Side-chain swaps in a minibinder against an Escherichia coli DUF4862 family protein

A phenylalanine on a beta strand marks this site on the target, a DUF4862 family protein from Escherichia coli. Around it lie strands with backbone available for pairing, hydrophobic helix surfaces and a few charged side chains. Every structure and outcome here comes from prediction, and nothing has been measured.

Target sequence: MPLENVLEVITDYDISICINWARSAIEGRNTTLPLTHTQMAKQAGKLGALMFSGTTLNGAYGEWQDLHAPFAPFCAESLMTTDHVRELFNVAESSTLHFAGIKLLEINATADVHHRIEILRNGIHSLNESR

Starting binder, 85 residues: MRIKAFLDDDDDDVYVSPDGNIFIIPYNIPEELLLAVLEFLDEVEENGSEEVVEALQERVRRVFKDRGEELVEAIFEAIAEALSR

Here is the predicted structure of the unmutated complex.
Amino acid sequence: MPLENVLEVITDYDISICINWARSAIEGRNTTLPLTHTQMAKQAGKLGALMFSGTTLNGAYGEWQDLHAPFAPFCAESLMTTDHVRELFNVAESSTLHFAGIKLLEINATADVHHRIEILRNGIHSLNESR
Amino acid sequence: MRIKAFLDDDDDDVYVSPDGNIFIIPYNIPEELLLAVLEFLDEVEENGSEEVVEALQERVRRVFKDRGEELVEAIFEAIAEALSR
């Protein structure tokens, strides 16, 4: 369901939007639509959270797939960078957000627990350094 | 503002925070799921006291960890349980 339709149906409800960076990028097939969607939700008074999850054009995370790629350069193929975090927070005004989050997963099923922890550490660090 | 790491079993369409706030993550949410959430909130507002609303919000929060079809069924079951009290 597109963002503008969601914003219309939730107008009179105590429900907020959480913008997922990857889902917006995938919808637009570009890295600028996440900012546009953040601006739209903010302007409607419905922006309540941000979630950072990445996407790629190639490699193990595929082409425009919602597989939760980490930030570049930790994931070299990822289109999502810390500059994207900064630009969304420039619009969002952190004091109005309930939370900011990451959803970052290792695609390789044989990766050990230490690698999975490193993905989360890198993601949280990138979010905190950039917001 | 809180920092949260989502796990692979967390719902990607609707998230309910521990304090009961409801968030929609656009573009993958099925229309029938969103409408079921809105119908649930309408029912709670029409028939609920503050205590019923809080209990239903907590139940909806737990249910949102399931897949979409299961979420719709659980929402209707939560409404039915709340109304029977």
């Amino acid at each position: 369901m597109p963002l503008e339709n969601v914003l219309e149906v939730i107008t009179d409800y105590d429900i907020s939007i959480c913008i997922n960076w990857a889902r917006s990028a995938i919808e637009g097939r570009n890295t600028t639509l996440p900012l546009t969607h953040t601006q739209m939700a903010k302007q409607a008074g419905k922006l309540g959270a941000l979630m950072f999850s990445g996407t790629t054009l190639n490699g193990a995370y595929g082409e425009w797939q919602d597989l939760h790629a980490p930030f570049a350069p930790f994931c070299a193929e990822s289109l999502m960078t810390t500059d994207h975090v900064r630009e969304l927070f420039n619009v969002a005004e952190s004091s109005t957000l309930h939370f900011a989050g990451i959803k970052l997963l290792e695609i390789n099923a044989t990766a050990d627990v230490h690698h999975r922890i490193e993905i989360l550490r890198n993601g949280i660090h990138s979010l905190n350094e950039s917001r | 503002m809180r920092i949260k790491a989502f796990l692979d079993d967390d719902d990607d369409d609707v998230y309910v925070s521990p304090d009961g706030n409801i968030f929609i993550i656009p573009y993958n949410i099925p229309e029938e799921l969103l409408l079921a959430v809105l119908e649930f909130l309408d029912e709670v507002e029409e028939n609920g006291s503050e205590e019923v609303v809080e209990a239903l919000q907590e139940r909806v929060r737990r249910v949102f960890k399931d897949r979409g079809e299961e979420l719709v069924e659980a929402i209707f079951e939560a409404i039915a349980e709340a109304l029977s009290r």

The binder's first strand pairs with target H98, A100 and I102, and its third with target S16 and C18. Binder M1, F6, Y15 and F23 gather around the phenylalanine, target F99, while the binder's first helix rests on target V6, V9, Y13 and I15. Swaps always refer to the binder. Each design is made from the running best, initially the starting binder, and compared with it.

The first design combines F23H and Y27H. On the third strand, F23 lies against target S16, C18, G48, A49, H98 and F99, and loop residue Y27 touches target E27. The pair is predicted to be harmful. No reliable pose emerges, so neither histidine's contacts can be read, and the loss cannot be assigned to either.

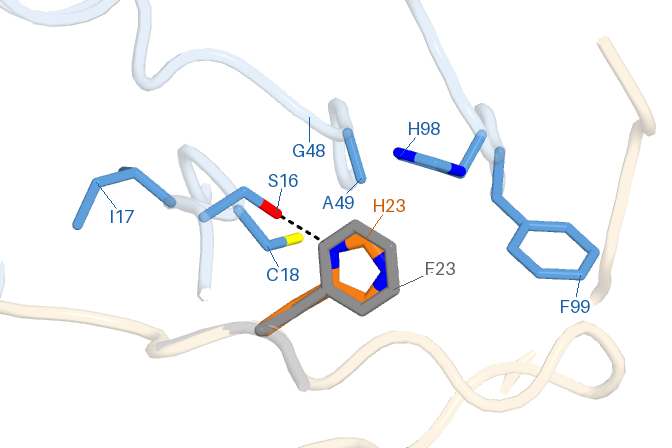
F23H near target S16, A49, H98 and F99, with the old side chain in gray, the new one in orange and target residues in blue. Dashes in these pictures mark polar contacts in a single prediction; a bond that most other predictions lack is treated as absent in the text.

Next come F6V, D12F and I24V. F6 covers target M51, F99 and K103, the D12 backbone hydrogen-bonds to target R23, and I24 meets target V6 and I15. The design is inferior by the score and has no dependable placement. Shrinking the ring at position 6 or removing an acid near an arginine could each matter, but they are not tested separately.

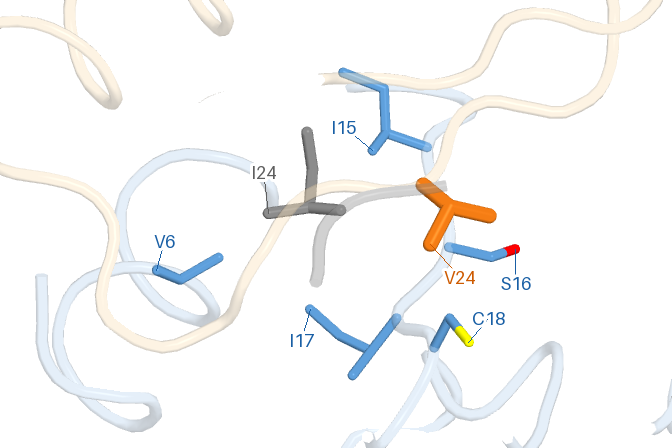
I24V, laid onto the earlier pose, beside target V6, I15 and I17.

F23L, Y27W and L34K alter the ring beside target F99, the tyrosine on target E27 and a helix leucine touching target M1, V6 and V9. The predicted effect is negative, and the binder's position becomes uncertain. One possible cause is the charged lysine facing a hydrophobic patch.

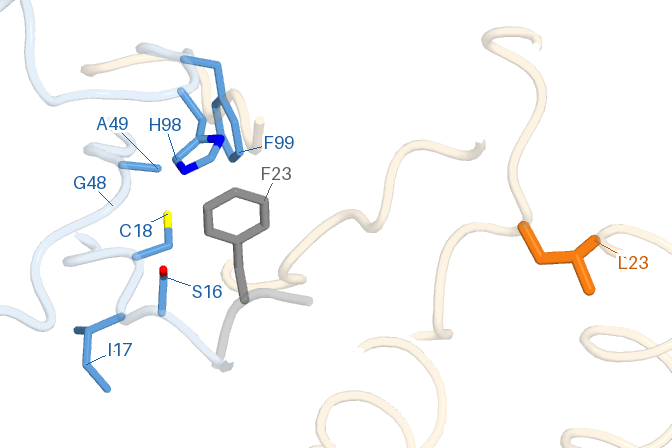
F23L, superimposed on the earlier pose, near target C18, A49 and F99.

Another design joins F23L to D13S and I29A. D13 forms a salt bridge with target R23, and I29 makes a backbone hydrogen bond with target M1. This set is predicted to be damaging, with no trustworthy pose. Both F23L designs lose, which may mean leucine fits where the flat ring sat poorly, though other swaps accompany it each time.

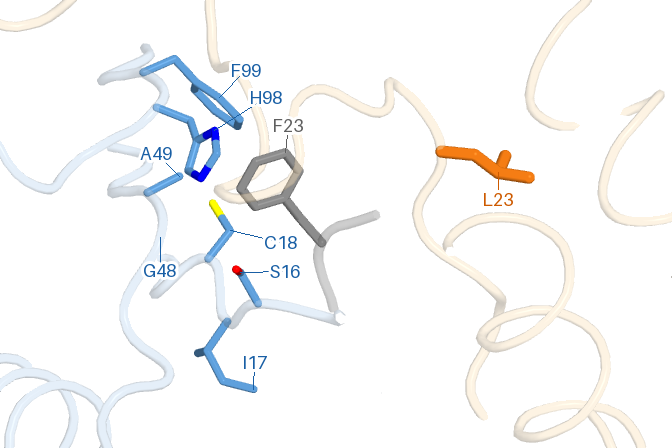
F23L in the earlier design's pose, among target S16, G48, H98 and F99.

N21Q, Y27F and V37L follow. N21 touches target H98, Y27 touches target E27, and V37 has no consistent target contact. The modelled interface improves, and all three swaps enter the running best. Q21 keeps target H98 and hydrogen-bonds to the backbone of target D14, plausibly thanks to its longer reach. F27, without the hydroxyl, lies against target R23 and I26, while L37 still makes no lasting contact. Binder K4 gains target F99, and binder D13 loses its salt bridge.

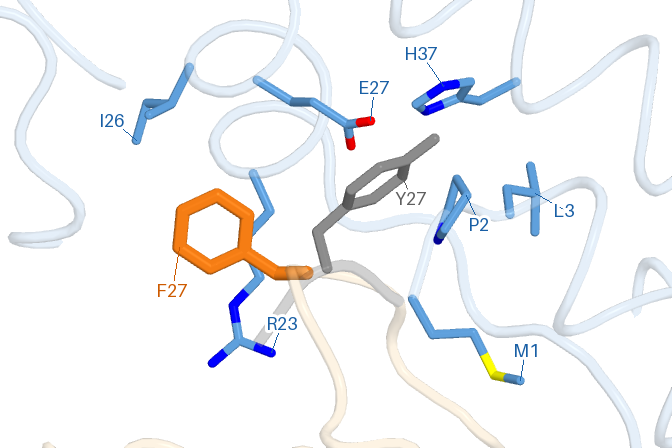
Y27F with target L3, R23, I26 and E27.

The next swaps are D9E, I24V and D42R. D9 only grazes target H68, K103 and L105, I24 contacts target V6, I15 and I17, and D42 hydrogen-bonds to target Y13. The design is far inferior by the score, and no pose can be trusted. Reversing the charge beside target Y13 is the most drastic change and a reasonable, unconfirmed suspect.

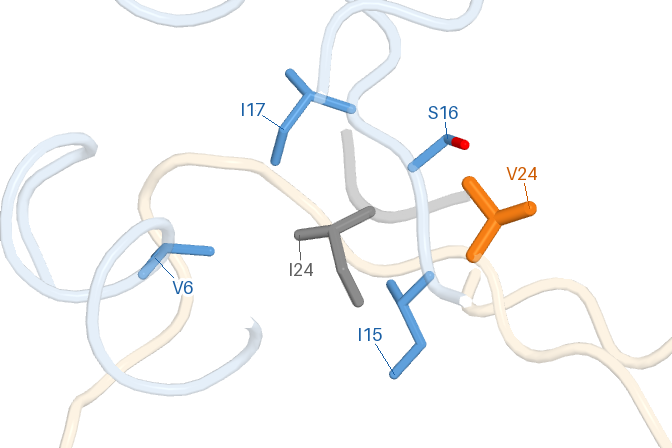
I24V, overlaid on the earlier pose, near target V6, I15, S16 and I17.

Q21N, I29T and L35F change the glutamine bonded to target D14, the loop residue bonded to target M1 and a helix residue with no regular contact. The predicted effect is strongly negative, leaving the pose unresolved. Asparagine may fall short of target D14, but the starting binder docks with it, so the other swaps probably contribute.

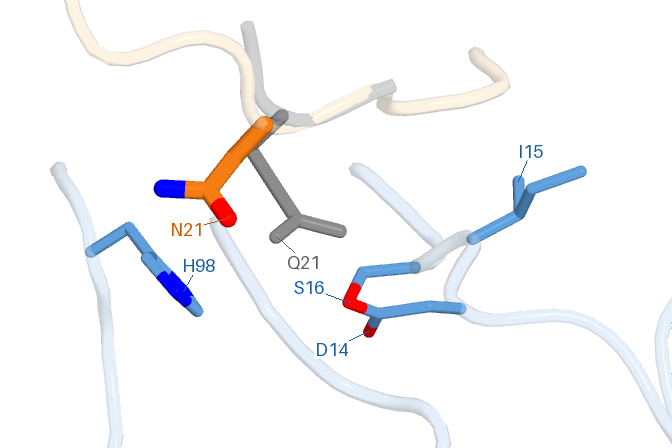
Q21N beside target D14, S16 and H98.

I25F, P26S and L34Y are tried together. I25 lies on target C18 and R23, P26 on target L3 and I17, and L34 on target M1, V6 and V9. They are predicted to be very harmful, and the model finds no convincing arrangement. The larger rings may crowd the interface, while serine gives up proline's rigidity and nonpolar surface.

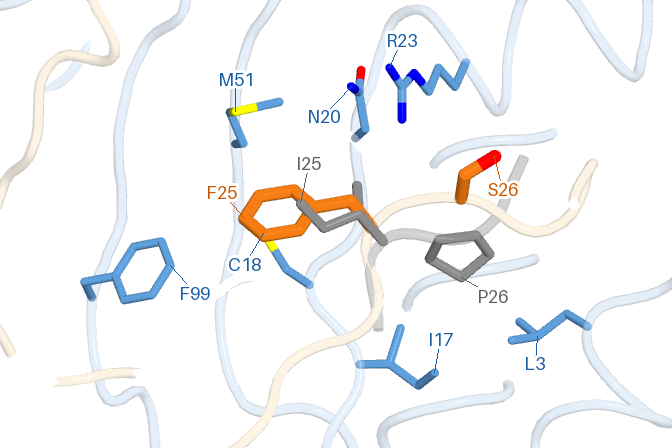
I25F and P26S near target L3, I17, C18 and R23.

I25D and L41I replace the isoleucine against target C18 and R23 and the helix leucine against target I15. The pair is predicted to be advantageous and is carried forward. D25 forms a salt bridge with target R23, as binder D12 now does too, and I41 meets target Y13. Binder P26 gains target V6, and F27 trades target I26 for L3. Binder D8 loses a salt bridge to target K103, and F23 loses target C18. Charge pairing at the arginine is a likely benefit, although L41I may share the credit.

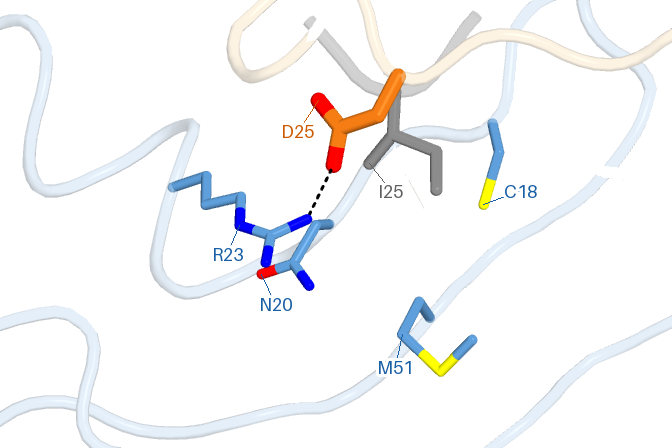
I25D with target C18, N20, R23 and M51.

F23Y, P26I and E31Y act on the ring beside target G48, A49 and F99, the proline on target L3, V6 and I17, and a glutamate touching target M1. The modelled interface deteriorates sharply, with no credible pose. The added hydroxyl at position 23 may lack room, and this is another loss in which P26 is removed.

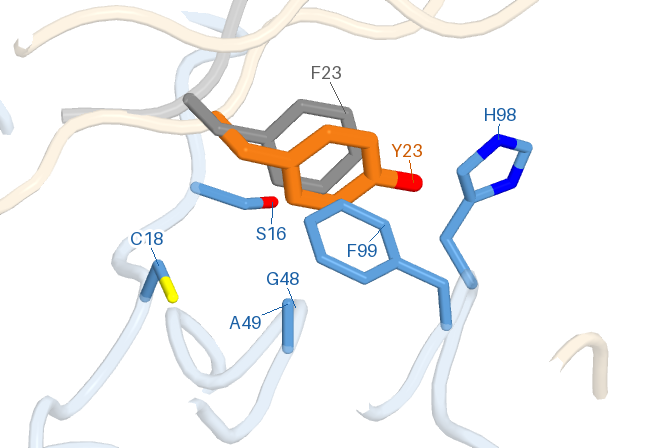
F23Y among target S16, G48, A49, H98 and F99.

Q21V and L38F come next. Q21 now hydrogen-bonds to target D14 and S16, and L38 sits against target V9 and Y13. The result is much inferior by the score, and the binder cannot be placed with confidence. Valine cannot make side-chain hydrogen bonds, and phenylalanine may be too bulky for the helix contact; either could explain it.

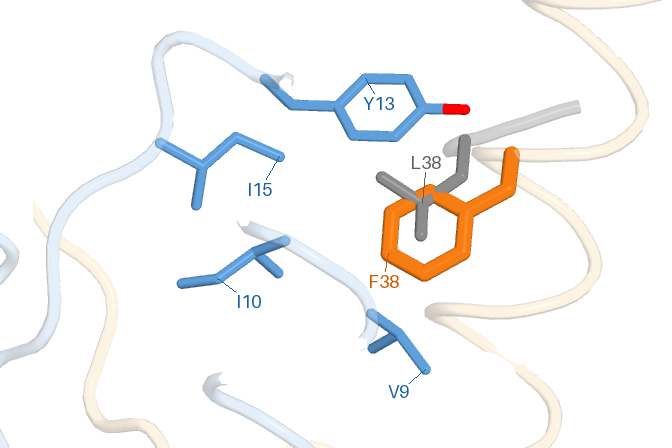
L38F, placed on the earlier pose, near target V9, I10, Y13 and I15.

K4L, D8E and D10Q change the first strand and its following loop. K4 touches target F99 and pairs with target A100 and I102, D8 brushes target K103 and L105, and the D10 backbone bonds to target K103. The predicted effect is positive, and this becomes the running best. L4 and Q10 preserve the old contacts, while the longer E8 settles against target L105. Leucine probably suits the aromatic neighbor better than lysine does, though no swap is isolated.

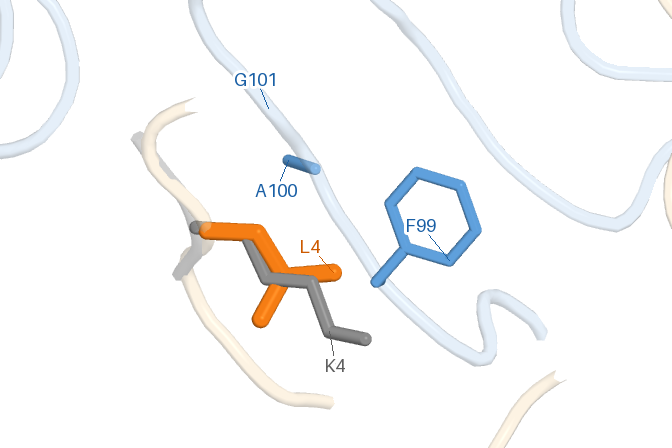
K4L beside target F99, A100 and G101.

F23H and I24V are now combined with E77Q. F23 touches target S16, G48, A49, H98 and F99, I24 touches target I15 and I17, and E77, on the third helix, has no stable contact. The set is predicted to be helpful and is kept. H23 retains the phenylalanine's partners, V24 keeps target I15 and the strand pairing, and Q77 makes no steady contact either. Binder Y15 gains target C18 and M51, and S17 gains target F99, though R2 loses its backbone bond to target H98. The smaller side chains may let the second strand move closer. F23H and I24V each appeared in earlier losses, so their companions or the surrounding sequence probably mattered there.

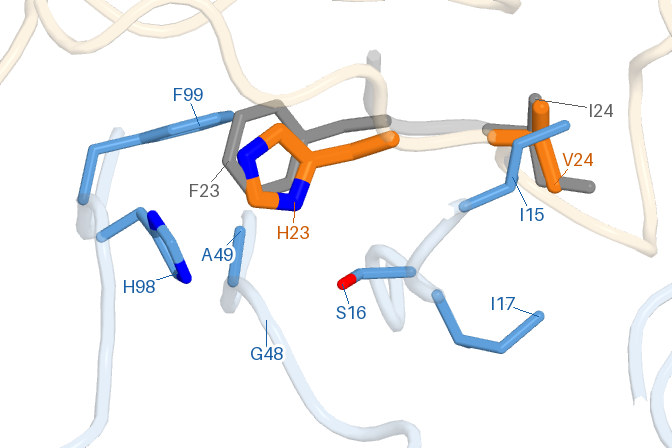
F23H and I24V with target I15, S16, A49, H98 and F99.

E8D and V24P affect the glutamate contacting target K103 and L105 and the valine whose backbone pairs with target S16 and C18. They are predicted to be severely damaging. The binder adopts a different pose, P24 has no lasting contact, and D8 only skims its partners. Proline lacks the amide hydrogen needed for strand pairing, making it the likelier cause, especially as earlier running bests carry D8.

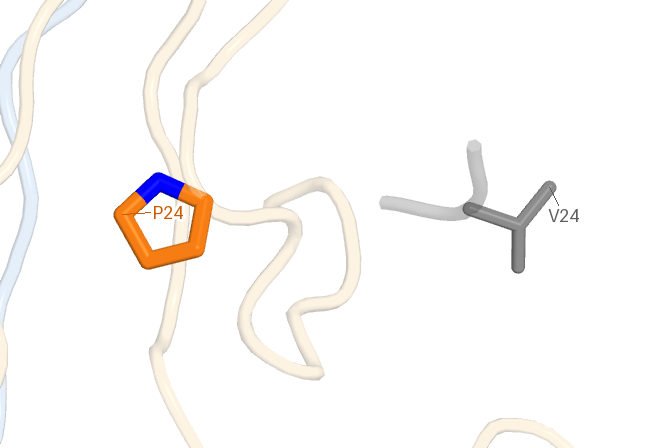
V24P, with the old binder laid onto the new pose and no target residue near enough to draw.

M1D, A5L and E8I follow. Binder M1 nestles among target F89, S94, L97, F99, A100 and R131, A5 touches target I102, and E8 meets target K103 and L105. The modelled interface deteriorates greatly. D1 has only glancing contact with target S94 and R131, L5 with target A100, and I8 with target I102. Binder F6 leaves target M51 and bonds to target A100, while R2 and L4 lose backbone bonds. The strand seems to slip out of register, perhaps because aspartate cannot fill methionine's largely hydrophobic pocket.

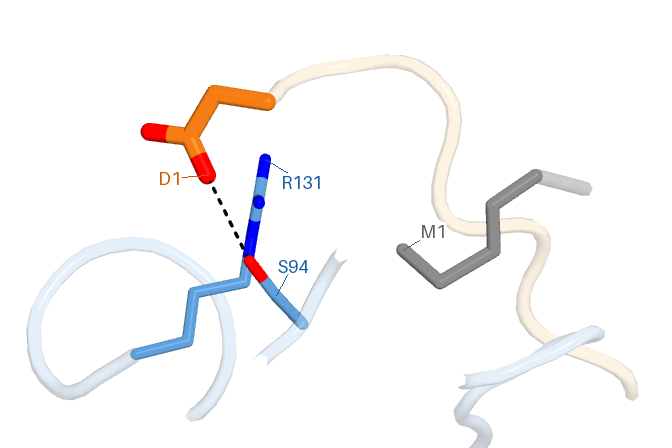
M1D near target S94 and R131, with the old binder laid onto the new pose.

P30S and E31P sit where the first helix begins. P30 has no steady partner, and E31 touches target M1. The design is inferior by the score. P31 still touches target M1 and S30 just reaches it, so the contacts do not explain the loss.

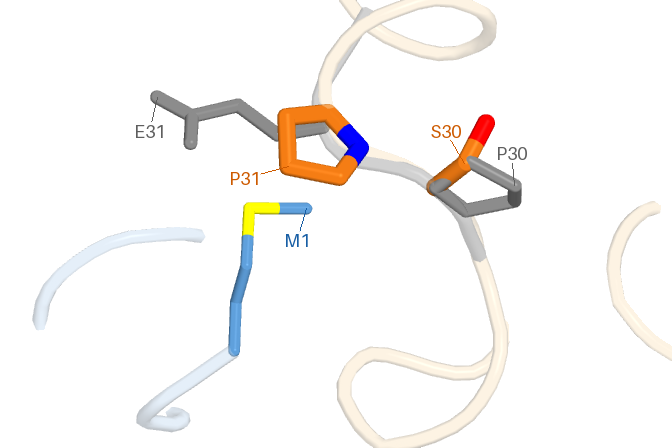
P30S and E31P beside target M1.

M1K and E8M replace the methionine in the pocket by target F89 and F99 and the glutamate by target K103 and L105. The pair is predicted to be highly harmful. K1 finds no steady partner, and M8 scarcely reaches the old ones. Binder I3 loses target R131 and F6 loses target F99, despite new contacts from binder L4, L7 and D9 to target M51, L120 and H68, respectively. Either charge at position 1 accompanies a large loss, suggesting a need for a nonpolar side chain, although E8 also changes both times.

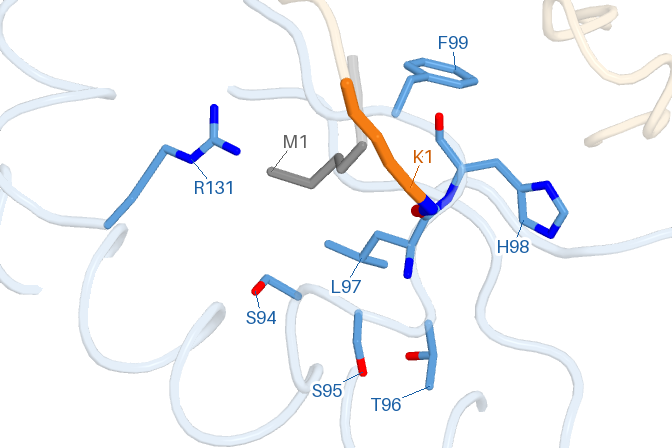
M1K near target S94, L97, F99 and R131.

Q10S, D12M and L34Q are combined next. The Q10 backbone bonds to target K103, D12 forms salt bridges with target R23 and K103, and L34 rests on target M1 and V6. The predicted effect is heavily negative, with no reliable pose. Methionine cannot pair with those positive charges, and glutamine makes a hydrophobic contact polar, so both are plausible causes.

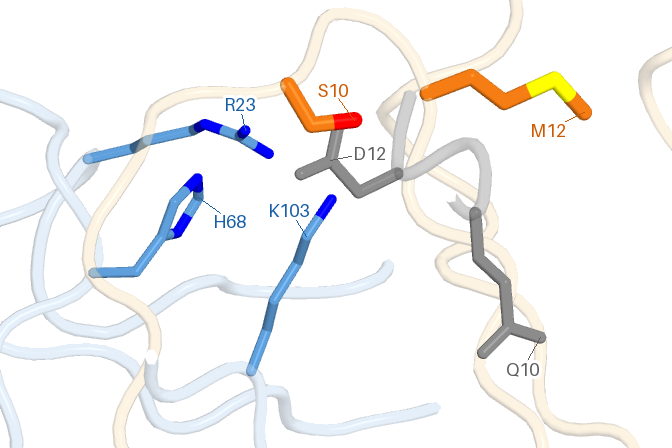
D12M and Q10S, laid onto the earlier pose, near target R23, H68 and K103.

F6M, I29L and I41T change the ring on target M51, F99 and K103, a loop residue just touching target M1, and the isoleucine on target Y13. The modelled interface deteriorates. M6 keeps target M51 and K103 and lies against target I102, but misses target F99. L29 and T41 retain their predecessors' partners. Binder H23 loses target A49 and L37 loses target I15, while I3 and Q21 gain packing against target A100 and D14. The missing contact between aromatic rings may account for part of the decline.

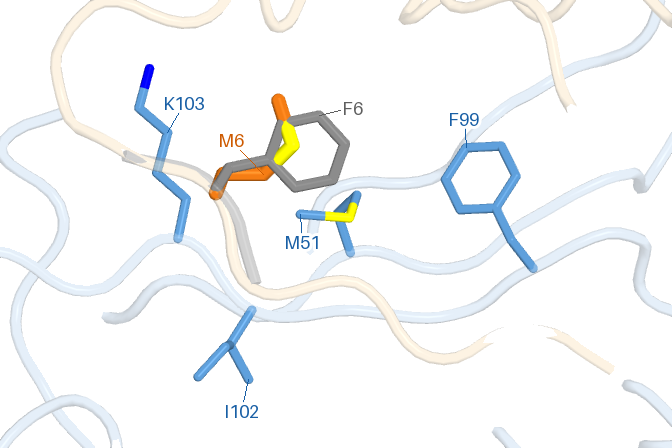
F6M with target M51, F99, I102 and K103.

The best design overall is the one that introduces F23H, I24V and E77Q, and it also carries K4L, D8E, D10Q, N21Q, I25D, Y27F, V37L and L41I. It is far superior to the start by the score, with a confidently predicted interface.

Final binder: MRILAFLEDQDDDVYVSPDGQIHVDPFNIPEELLLALLEFIDEVEENGSEEVVEALQERVRRVFKDRGEELVEAIFQAIAEALSR

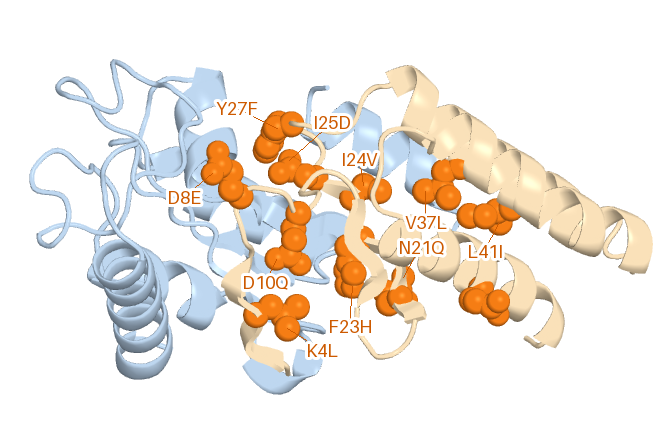
The final complex, with the target pale blue, the binder pale orange and side chains that differ from the start as orange spheres.

The predictions favor a binder that pairs with both target strands, through binder positions 2, 4 and 6 on one and 22 and 24 on the other. Around target F99 they favor methionine at binder position 1, leucine at 4, aromatic rings at 6 and 15, and a compact ring such as histidine at 23, beside valine at 24. Polar contacts are best served by aspartates at binder 12 and 25 for target R23, with D12 also reaching target K103, by glutamate at 8 near target L105, and by glutamine at 21 for target D14 and S16. Binder P26, F27, L34, L38 and I41 supply nonpolar cover across target L3, V6, V9 and Y13, with D42 hydrogen-bonding to that tyrosine.

The predictions disfavor a charge at binder position 1, proline in the paired strand, replacement of F6, D12 or P26, and polar or bulky residues at 34. Every swap is tested in company, so these preferences are inferences, and a swap from a losing design can still belong in a better one.